Minibinder design against FliW

The binder covers an exposed strand of the bacterial flagellar assembly factor FliW, along with the loops and short helices around it. The starting design, a 67-residue minibinder, lays its first strand alongside the target's and brings its first helix up beside the pair.

Target sequence: METKTQQIILSRLGEKQIDLNKVIAFPRGLFGFESSRRFILCRIRQDSPFLMLQDVDNSALGLIVTDPFDFVPDYSLKVEDCDADVLGTSNVDEISVIVTVSIPHGEPEKTSLNLCGPILINTSTRVGVQAPQLDPACKSVLLRDL

Starting binder sequence: GLYFINGIYVPAVKSEEDFKLLRKIINGKNATVEDFKELRKRFSKEQLKEIFKKHGLSYEDIVKKYQ

A model of the two together, with the target as the first chain:
Amino acid sequence: METKTQQIILSRLGEKQIDLNKVIAFPRGLFGFESSRRFILCRIRQDSPFLMLQDVDNSALGLIVTDPFDFVPDYSLKVEDCDADVLGTSNVDEISVIVTVSIPHGEPEKTSLNLCGPILINTSTRVGVQAPQLDPACKSVLLRDL
Amino acid sequence: GLYFINGIYVPAVKSEEDFKLLRKIINGKNATVEDFKELRKRFSKEQLKEIFKKHGLSYEDIVKKYQ
């Protein structure tokens, strides 16, 4: 009996061999992509702080993401109860935080981190949720200003 | 709700007001003696010791800073 969990998918970076055990379930999808339910983190470059959060089932959907604490060490966030319920947060030490990175076409100097829409991943259950920050003062930040 | 300060889950925080005040003291940005007095009304000494330790801070040092 084969015990292989490896599968080839098509990503924005071409064909990728992925480990199905590393797939992250998003029961609510992401904002703007509510029907997308299965993602995996892929390296873009070996030494880059940026990863690709790739929809396993839709090759056209891949979001550049990063650890916001590498850039904004005092970044703080609130997770509303409805989003926390999705994470099943009885073991919150296993929660990772990532944010999307926006790189405007033709204007890479305007690259920004979306600090208002953090994505939380329970690394034990491999369930993720996007937890919008409802503070009206919340703003994305340009990398060049950091 | 769940509150994370500088990436660390803080289960003792139960309100937006507690969150803002605690973050102000932990980061030390524009924090005053009055802010720390208010913080001590909202959190026990034991809670603050645990919270500050997780953030790499000493409760005793913070007390001296805002005396």
């Amino acid at each position: 009996m084969e015990t292989k969990t490896q599968q080839i998918i098509l990503s924005r970076l071409g064909e990728k061999q992925i480990d199905l055990n590393k797939v992250i379930a998003f029961p609510r999808g992401l904002f703007g992509f509510e029907s997308s339910r299965r993602f995996i983190l892929c390296r873009i470059r070996q030494d880059s702080p940026f990863l690709m959060l790739q929809d396993v089932d839709n090759s056209a959907l891949g979001l550049i993401v990063t650890d916001p604490f590498d850039f904004v060490p005092d970044y703080s966030l609130k997770v509303e109860d409805c989003d926390a319920d999705v994470l099943g947060t009885s073991n919150v030490d296993e929660i990772s935080v990532i944010v999307t990175v926006s790189i405007p076409h033709g204007e890479p100097e305007k690259t920004s981190l979306n600090l208002c829409g953090p994505i939380l991943i329970n690394t034990s259950t491999r369930v993720g949720v996007q937890a919008p920050q409802l503070d009206p003062a919340c703003k994305s930040v340009l990398l060049r200003d950091l | 709700g769940l509150y994370f300060i500088n990436g660390i889950y803080v289960p003792a925080v139960k309100s937006e007001e507690d969150f803002k005040l605690l973050r102000k003291i932990i980061n030390g940005k524009n924090a005053t003696v009055e802010d720390f007095k208010e913080l001590r009304k909202r959190f026990s000494k034991e809670q603050l010791k645990e919270i500050f330790k997780k953030h790499g801070l000493s409760y005793e040092d913070i007390v001296k800073k805002y005396q």

The target strand runs from Ser76 to Val79, with Asp74 and Tyr75 leading into it and Glu80 and Asp81 following it. Every structure and binding effect described here comes from computation, not from measurement.

Design 1. G1P replaces the binder's N-terminal glycine, whose backbone hydrogen-bonds to target Asp81. Computed scoring places it far above the running best, which at this point is the starting design. Pro1 gives up that bond and rests against target Lys78, while binder Leu2 loses contact with target Thr89. The ring probably stiffens the entry to the binder's strand and offers a nonpolar surface to the lysine's hydrocarbon stem. G1P is carried forward.

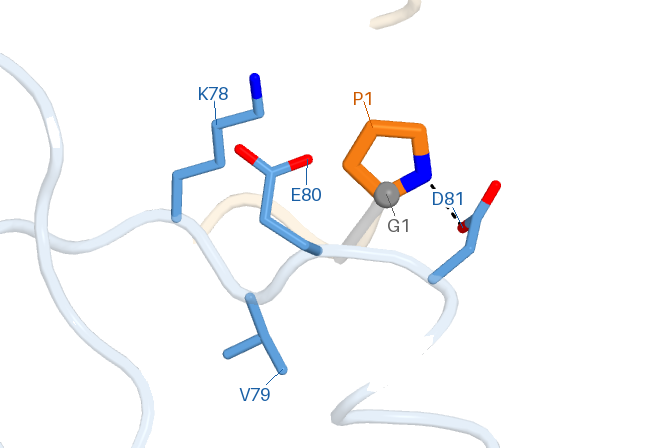
G1P beside target Lys78, Val79, Glu80 and Asp81, with the old side chain in gray, the new one in orange and target residues in blue. In every panel, a dashed line is a polar contact in that particular model; the text follows the consensus of the predictions, so the two can differ.

Design 2. N6L alters a binder loop residue that lies against target Asp74, pairs its backbone with Tyr75, and hydrogen-bonds to Ser76 through both backbone and side chain. In the prediction, it appears highly detrimental to binding. No reliable complex emerges. Leucine is similar in size but has no side-chain amide, so it likely fails both to engage the serine and to support the loop's shape. Asn6 stays.

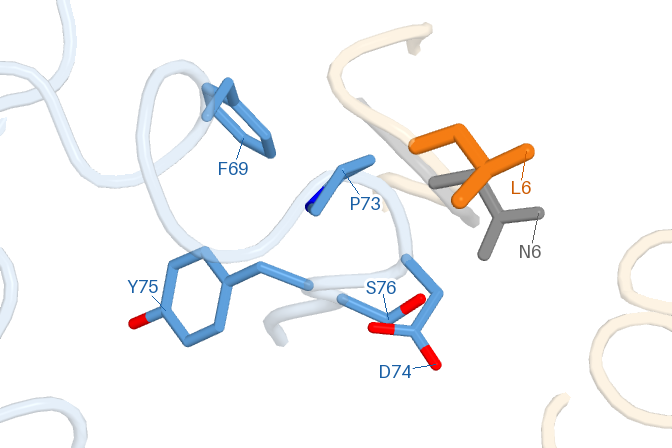
N6L with target Phe69, Pro73, Asp74, Tyr75 and Ser76.

Design 3. Y9L replaces a binder loop tyrosine that leans on target Val92. The change seems to hurt predicted binding badly. Leu9 still reaches Val92, but binder Phe4 trades that valine for target Ile95 and Leu120, and binder Phe19 loses target Leu77. The broad tyrosine ring may hold this hydrophobic cluster in an arrangement that leucine cannot maintain. Tyr9 is kept.

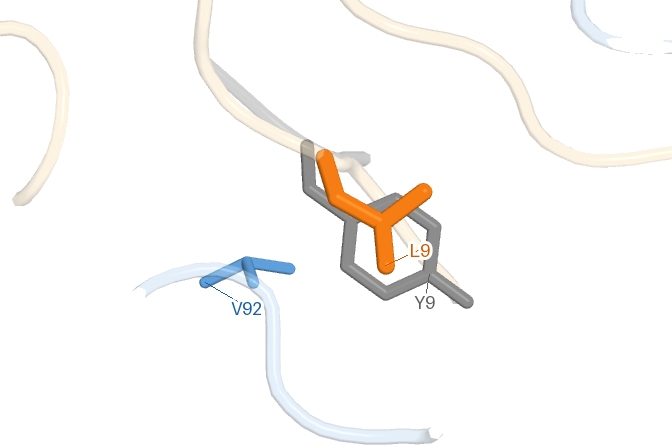
Y9L next to target Val92.

Design 4. R23L falls in the binder's first helix, where the arginine lies against target Ser76. Relative to the running best, it seems to strongly disfavor complex formation in the model. The binder cannot be placed with confidence. A branched, wholly nonpolar side chain is plausibly a poor neighbor for the serine hydroxyl and the surrounding water. The replacement is dropped.

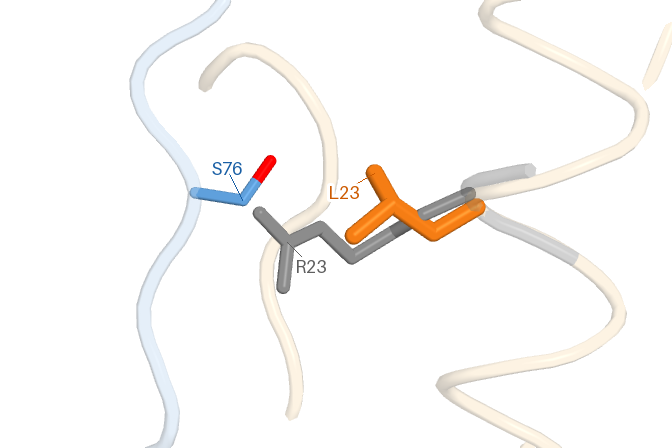
R23L next to target Ser76.

Design 5. E16D shortens a glutamate in the binder's first helix that touches target Lys78 and forms a salt bridge with it. Scoring against the target puts its predicted binding far above the running best. Asp16 keeps both interactions, and binder Phe4 slips away from target Val92. These contacts do not explain the gain, although a shorter, less flexible acid might hold the salt bridge at a lower entropic cost. The running best now carries G1P+E16D.

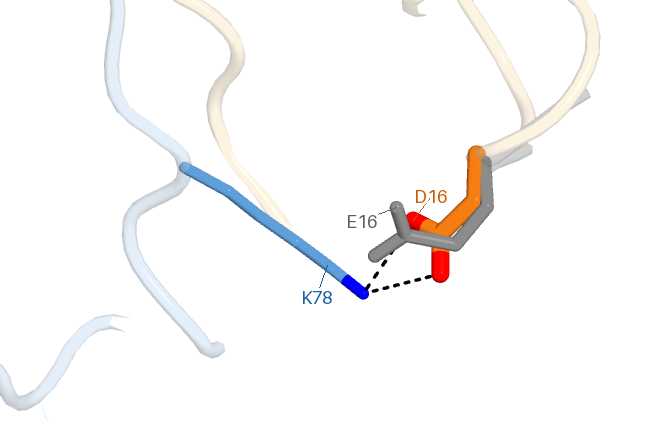
E16D next to target Lys78.

Design 6. P1E returns to the binder's N-terminus, where proline rests on target Lys78. It appears very harmful to predicted binding. The model finds no dependable binding arrangement. Although glutamate could in principle pair with the lysine, it lacks proline's rigidity and brings negative charge near target Glu80 and Asp81, either of which could account for the loss. Pro1 remains.

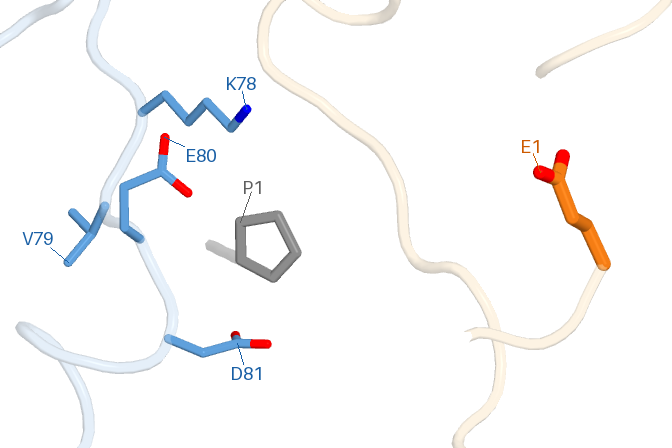
P1E laid onto the earlier design's pose, with target Lys78, Val79, Glu80 and Asp81.

Design 7. I5W enlarges a binder strand residue that only grazes target Tyr75 and Ser76. The change seems to hurt considerably in the computed complex. Trp5 contacts target Asp74 and Ser76 and hydrogen-bonds to the aspartate's side chain and backbone. Binder Leu2, Phe4 and Arg23 also gain interactions, with target Val92, Ile95 and Ser76 respectively. However, binder Asn6 loses its contact with Asp74 and its backbone bond to Ser76, and binder Gly7 loses its backbone bond to Tyr75. The bulky ring appears to win its contacts at the expense of the loop's more valuable pairing. Ile5 is retained.

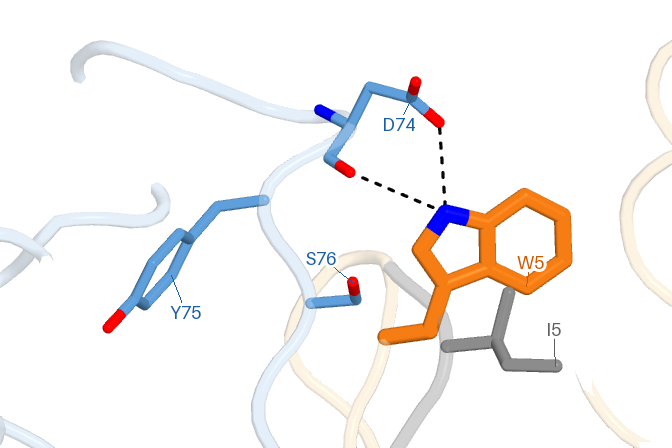
I5W with target Asp74, Tyr75 and Ser76.

Design 8. F19V shrinks a residue of the binder's first helix whose ring covers target Ser76 and Leu77. Compared with the running best, it is predicted to make complex formation much less favorable. No trustworthy placement results. Valine is probably too short to span the gap from the helix to the target strand, and it is also a weak helix former. Phe19 stays.

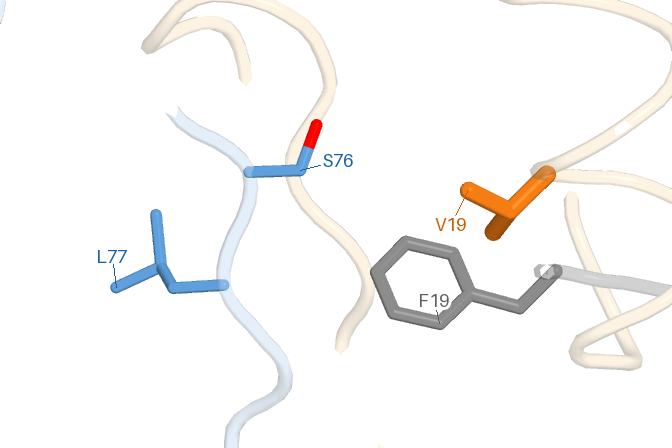
F19V with target Ser76 and Leu77.

Design 9. I5M puts a flexible, unbranched side chain in place of the binder isoleucine that skims target Tyr75 and Ser76. Computed scoring leaves it far below the running best. Met5 makes equally faint contact, while binder Phe19 loses target Leu77. Since tryptophan also fares poorly here, isoleucine's compact, beta-branched shape may matter mainly for supporting the binder's own strand and packing. The replacement is discarded.

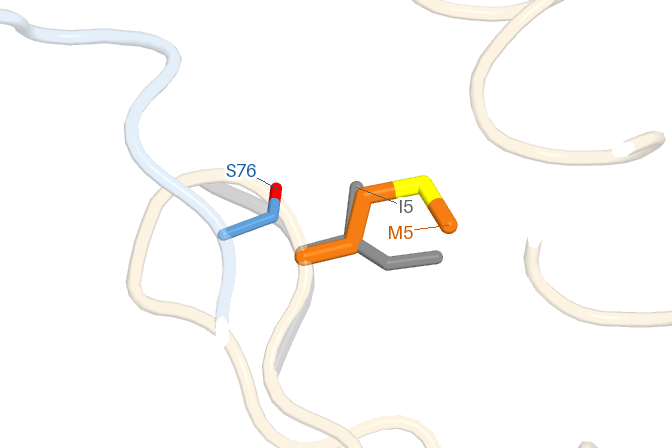
I5M next to target Ser76.

Design 10. G7D adds a side chain to the binder loop glycine that pairs its backbone with target Tyr75. It appears strongly detrimental to modelled binding. Asp7 touches target Phe69, and the backbone bond is gone. The loop may need a conformation that glycine adopts most easily, and a carboxylate is a poor match for a nonpolar ring. Gly7 is kept.

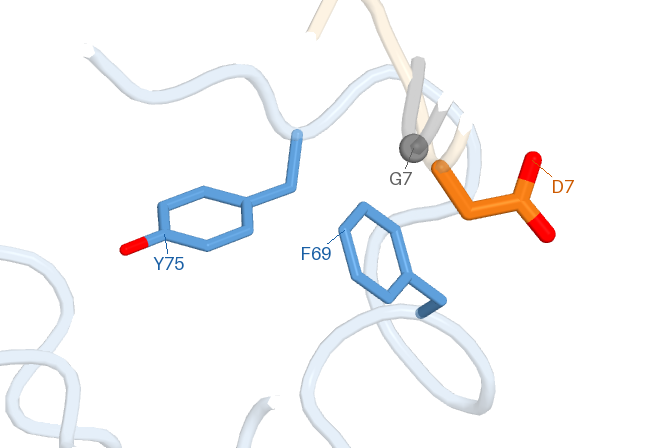
G7D with target Phe69 and Tyr75.

Design 11. F4I replaces a binder strand residue that pairs its backbone with target Leu77 and sets its ring against Leu77 and Val79. The change seems to hurt predicted binding, clearly though less severely than the earlier losses. Ile4 preserves both interactions with Leu77 but no longer reaches Val79. Isoleucine suits a strand, so the likely cost is thinner coverage of the hydrophobic patch. Phe4 remains.

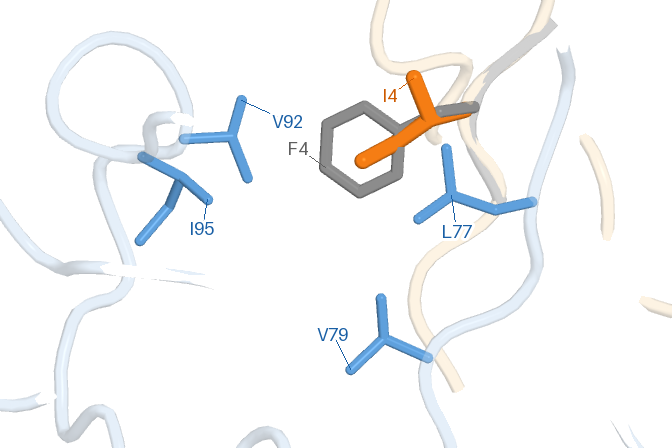
F4I with target Leu77, Val79, Val92 and Ile95.

Design 12. R23E reverses the charge of the binder helix residue lying against target Ser76. Relative to the running best, it seems to leave modelled complex formation essentially unaffected. Glu23 hydrogen-bonds to the serine, and binder Phe4 regains target Val92. Taken with the leucine result, this suggests that polarity matters more here than the sign of the charge. The running best keeps Arg23.

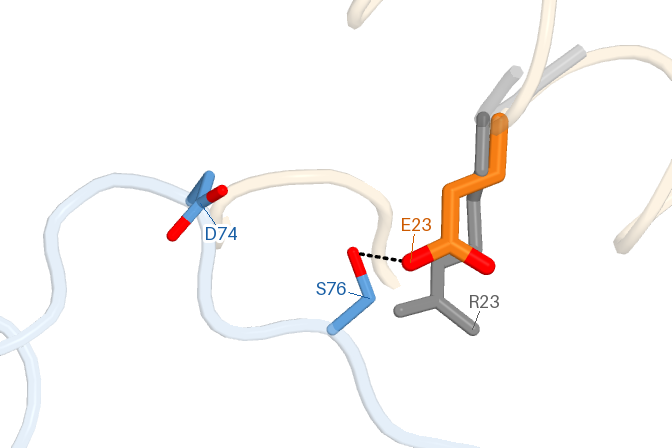
R23E with target Asp74 and Ser76.

Design 13. F19L swaps the binder ring over target Ser76 and Leu77 for an aliphatic side chain. Its computed standing against the target is far below the running best. The position of the binder becomes uncertain. Leucine is hydrophobic and forms helices well, so the loss shared with valine more likely reflects the missing reach and flat face of phenylalanine. The replacement is not kept.

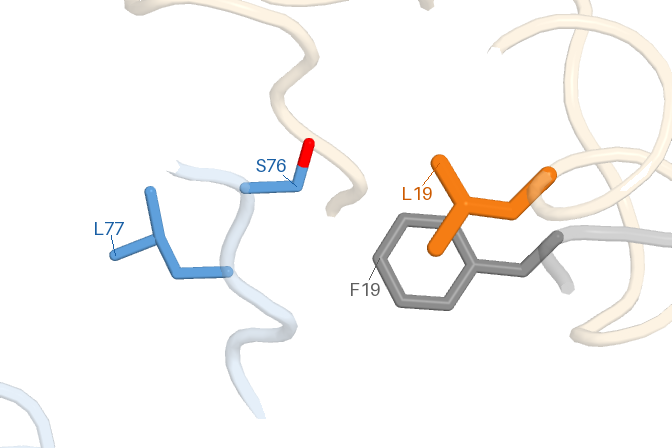
F19L with target Ser76 and Leu77.

Design 14. F19W installs a larger aromatic in place of the same binder phenylalanine, which covers target Ser76 and Leu77. It appears severely detrimental to predicted binding. The binder shifts on the target, and Trp19 makes no consistent contact with it. Aromatic character alone seems insufficient: with both smaller and larger residues faring poorly, the space probably fits phenylalanine closely. Phe19 again stays.

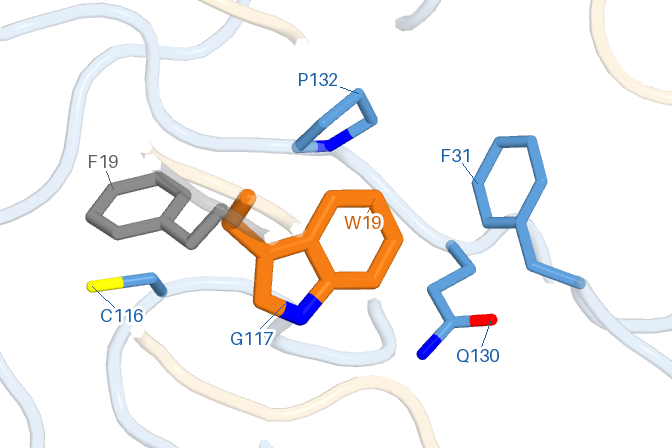
F19W with the old binder laid onto the new pose, showing target Phe31, Cys116, Gly117, Gln130 and Pro132.

Design 15. Y3E replaces a binder strand tyrosine that lies along target Lys78. In the prediction, the change seems to hurt greatly. No convincing complex is obtained. The ring probably shelters the lysine's stem and stabilizes the binder's strand, whereas glutamate favors strands less and may crowd the negative charge of binder Asp16. Tyr3 is retained.

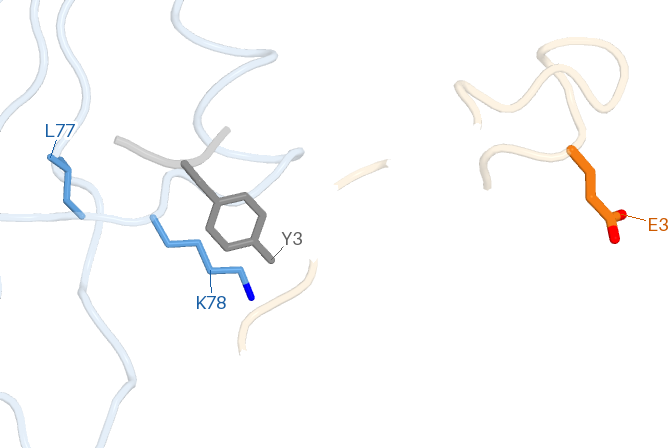
Y3E laid onto the earlier design's pose, with target Leu77 and Lys78.

Design 16. R23K exchanges one basic residue for another where the binder's helix meets target Ser76. Against the running best, it is predicted to leave complex formation about as favorable. Lys23 keeps the serine contact, and binder Phe4 picks up target Val92. This again fits a site that accepts long, polar side chains. Arg23 stays.

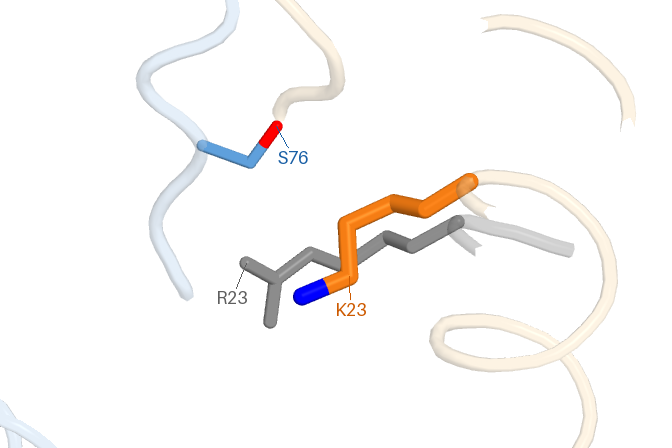
R23K next to target Ser76.

The best design overall is G1P+E16D, from design 5. Its interface is modelled with confidence, and its predicted binding is far better than that of the starting design.

Final binder sequence: PLYFINGIYVPAVKSDEDFKLLRKIINGKNATVEDFKELRKRFSKEQLKEIFKKHGLSYEDIVKKYQ

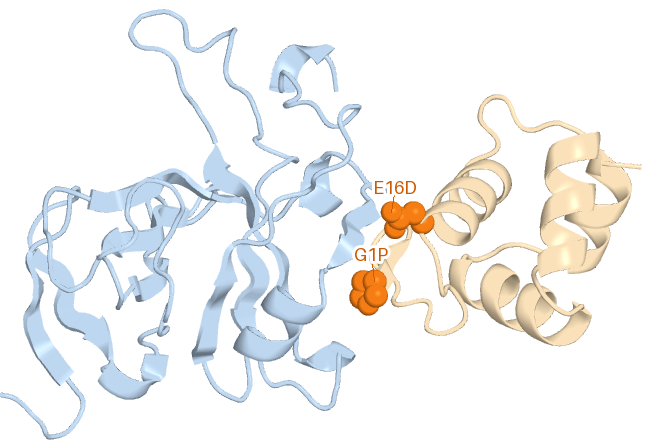
The whole final complex, with the target in pale blue, the binder in pale orange and the side chains changed by G1P+E16D as orange spheres.

The predictions favor a binder that pairs its backbone with the target's exposed strand and the preceding loop: binder Leu2 with target Val79, Phe4 with Leu77, and Asn6 and Gly7 with Tyr75. Compact Ile5, the amide of Asn6 and the flexibility of Gly7 appear to support that pairing. Target Lys78 is best served by nonpolar rings at binder positions 1 and 3, proline and tyrosine, with a short acid at 16 supplying the salt bridge.

The predictions also favor binder aromatics on the target's hydrophobic residues: Phe4 on Leu77 and Val79, Tyr9 on Val92, and Phe19 on Leu77 and neighboring Ser76. Binder position 23 accepts a long, polar residue of either charge. The replacements to avoid, on this computed evidence, are acids at binder positions 1, 3 and 7, leucine at 6 or 23, tryptophan or methionine at 5, aliphatic substitutes for the rings at 4, 9 and 19, and a larger ring at 19.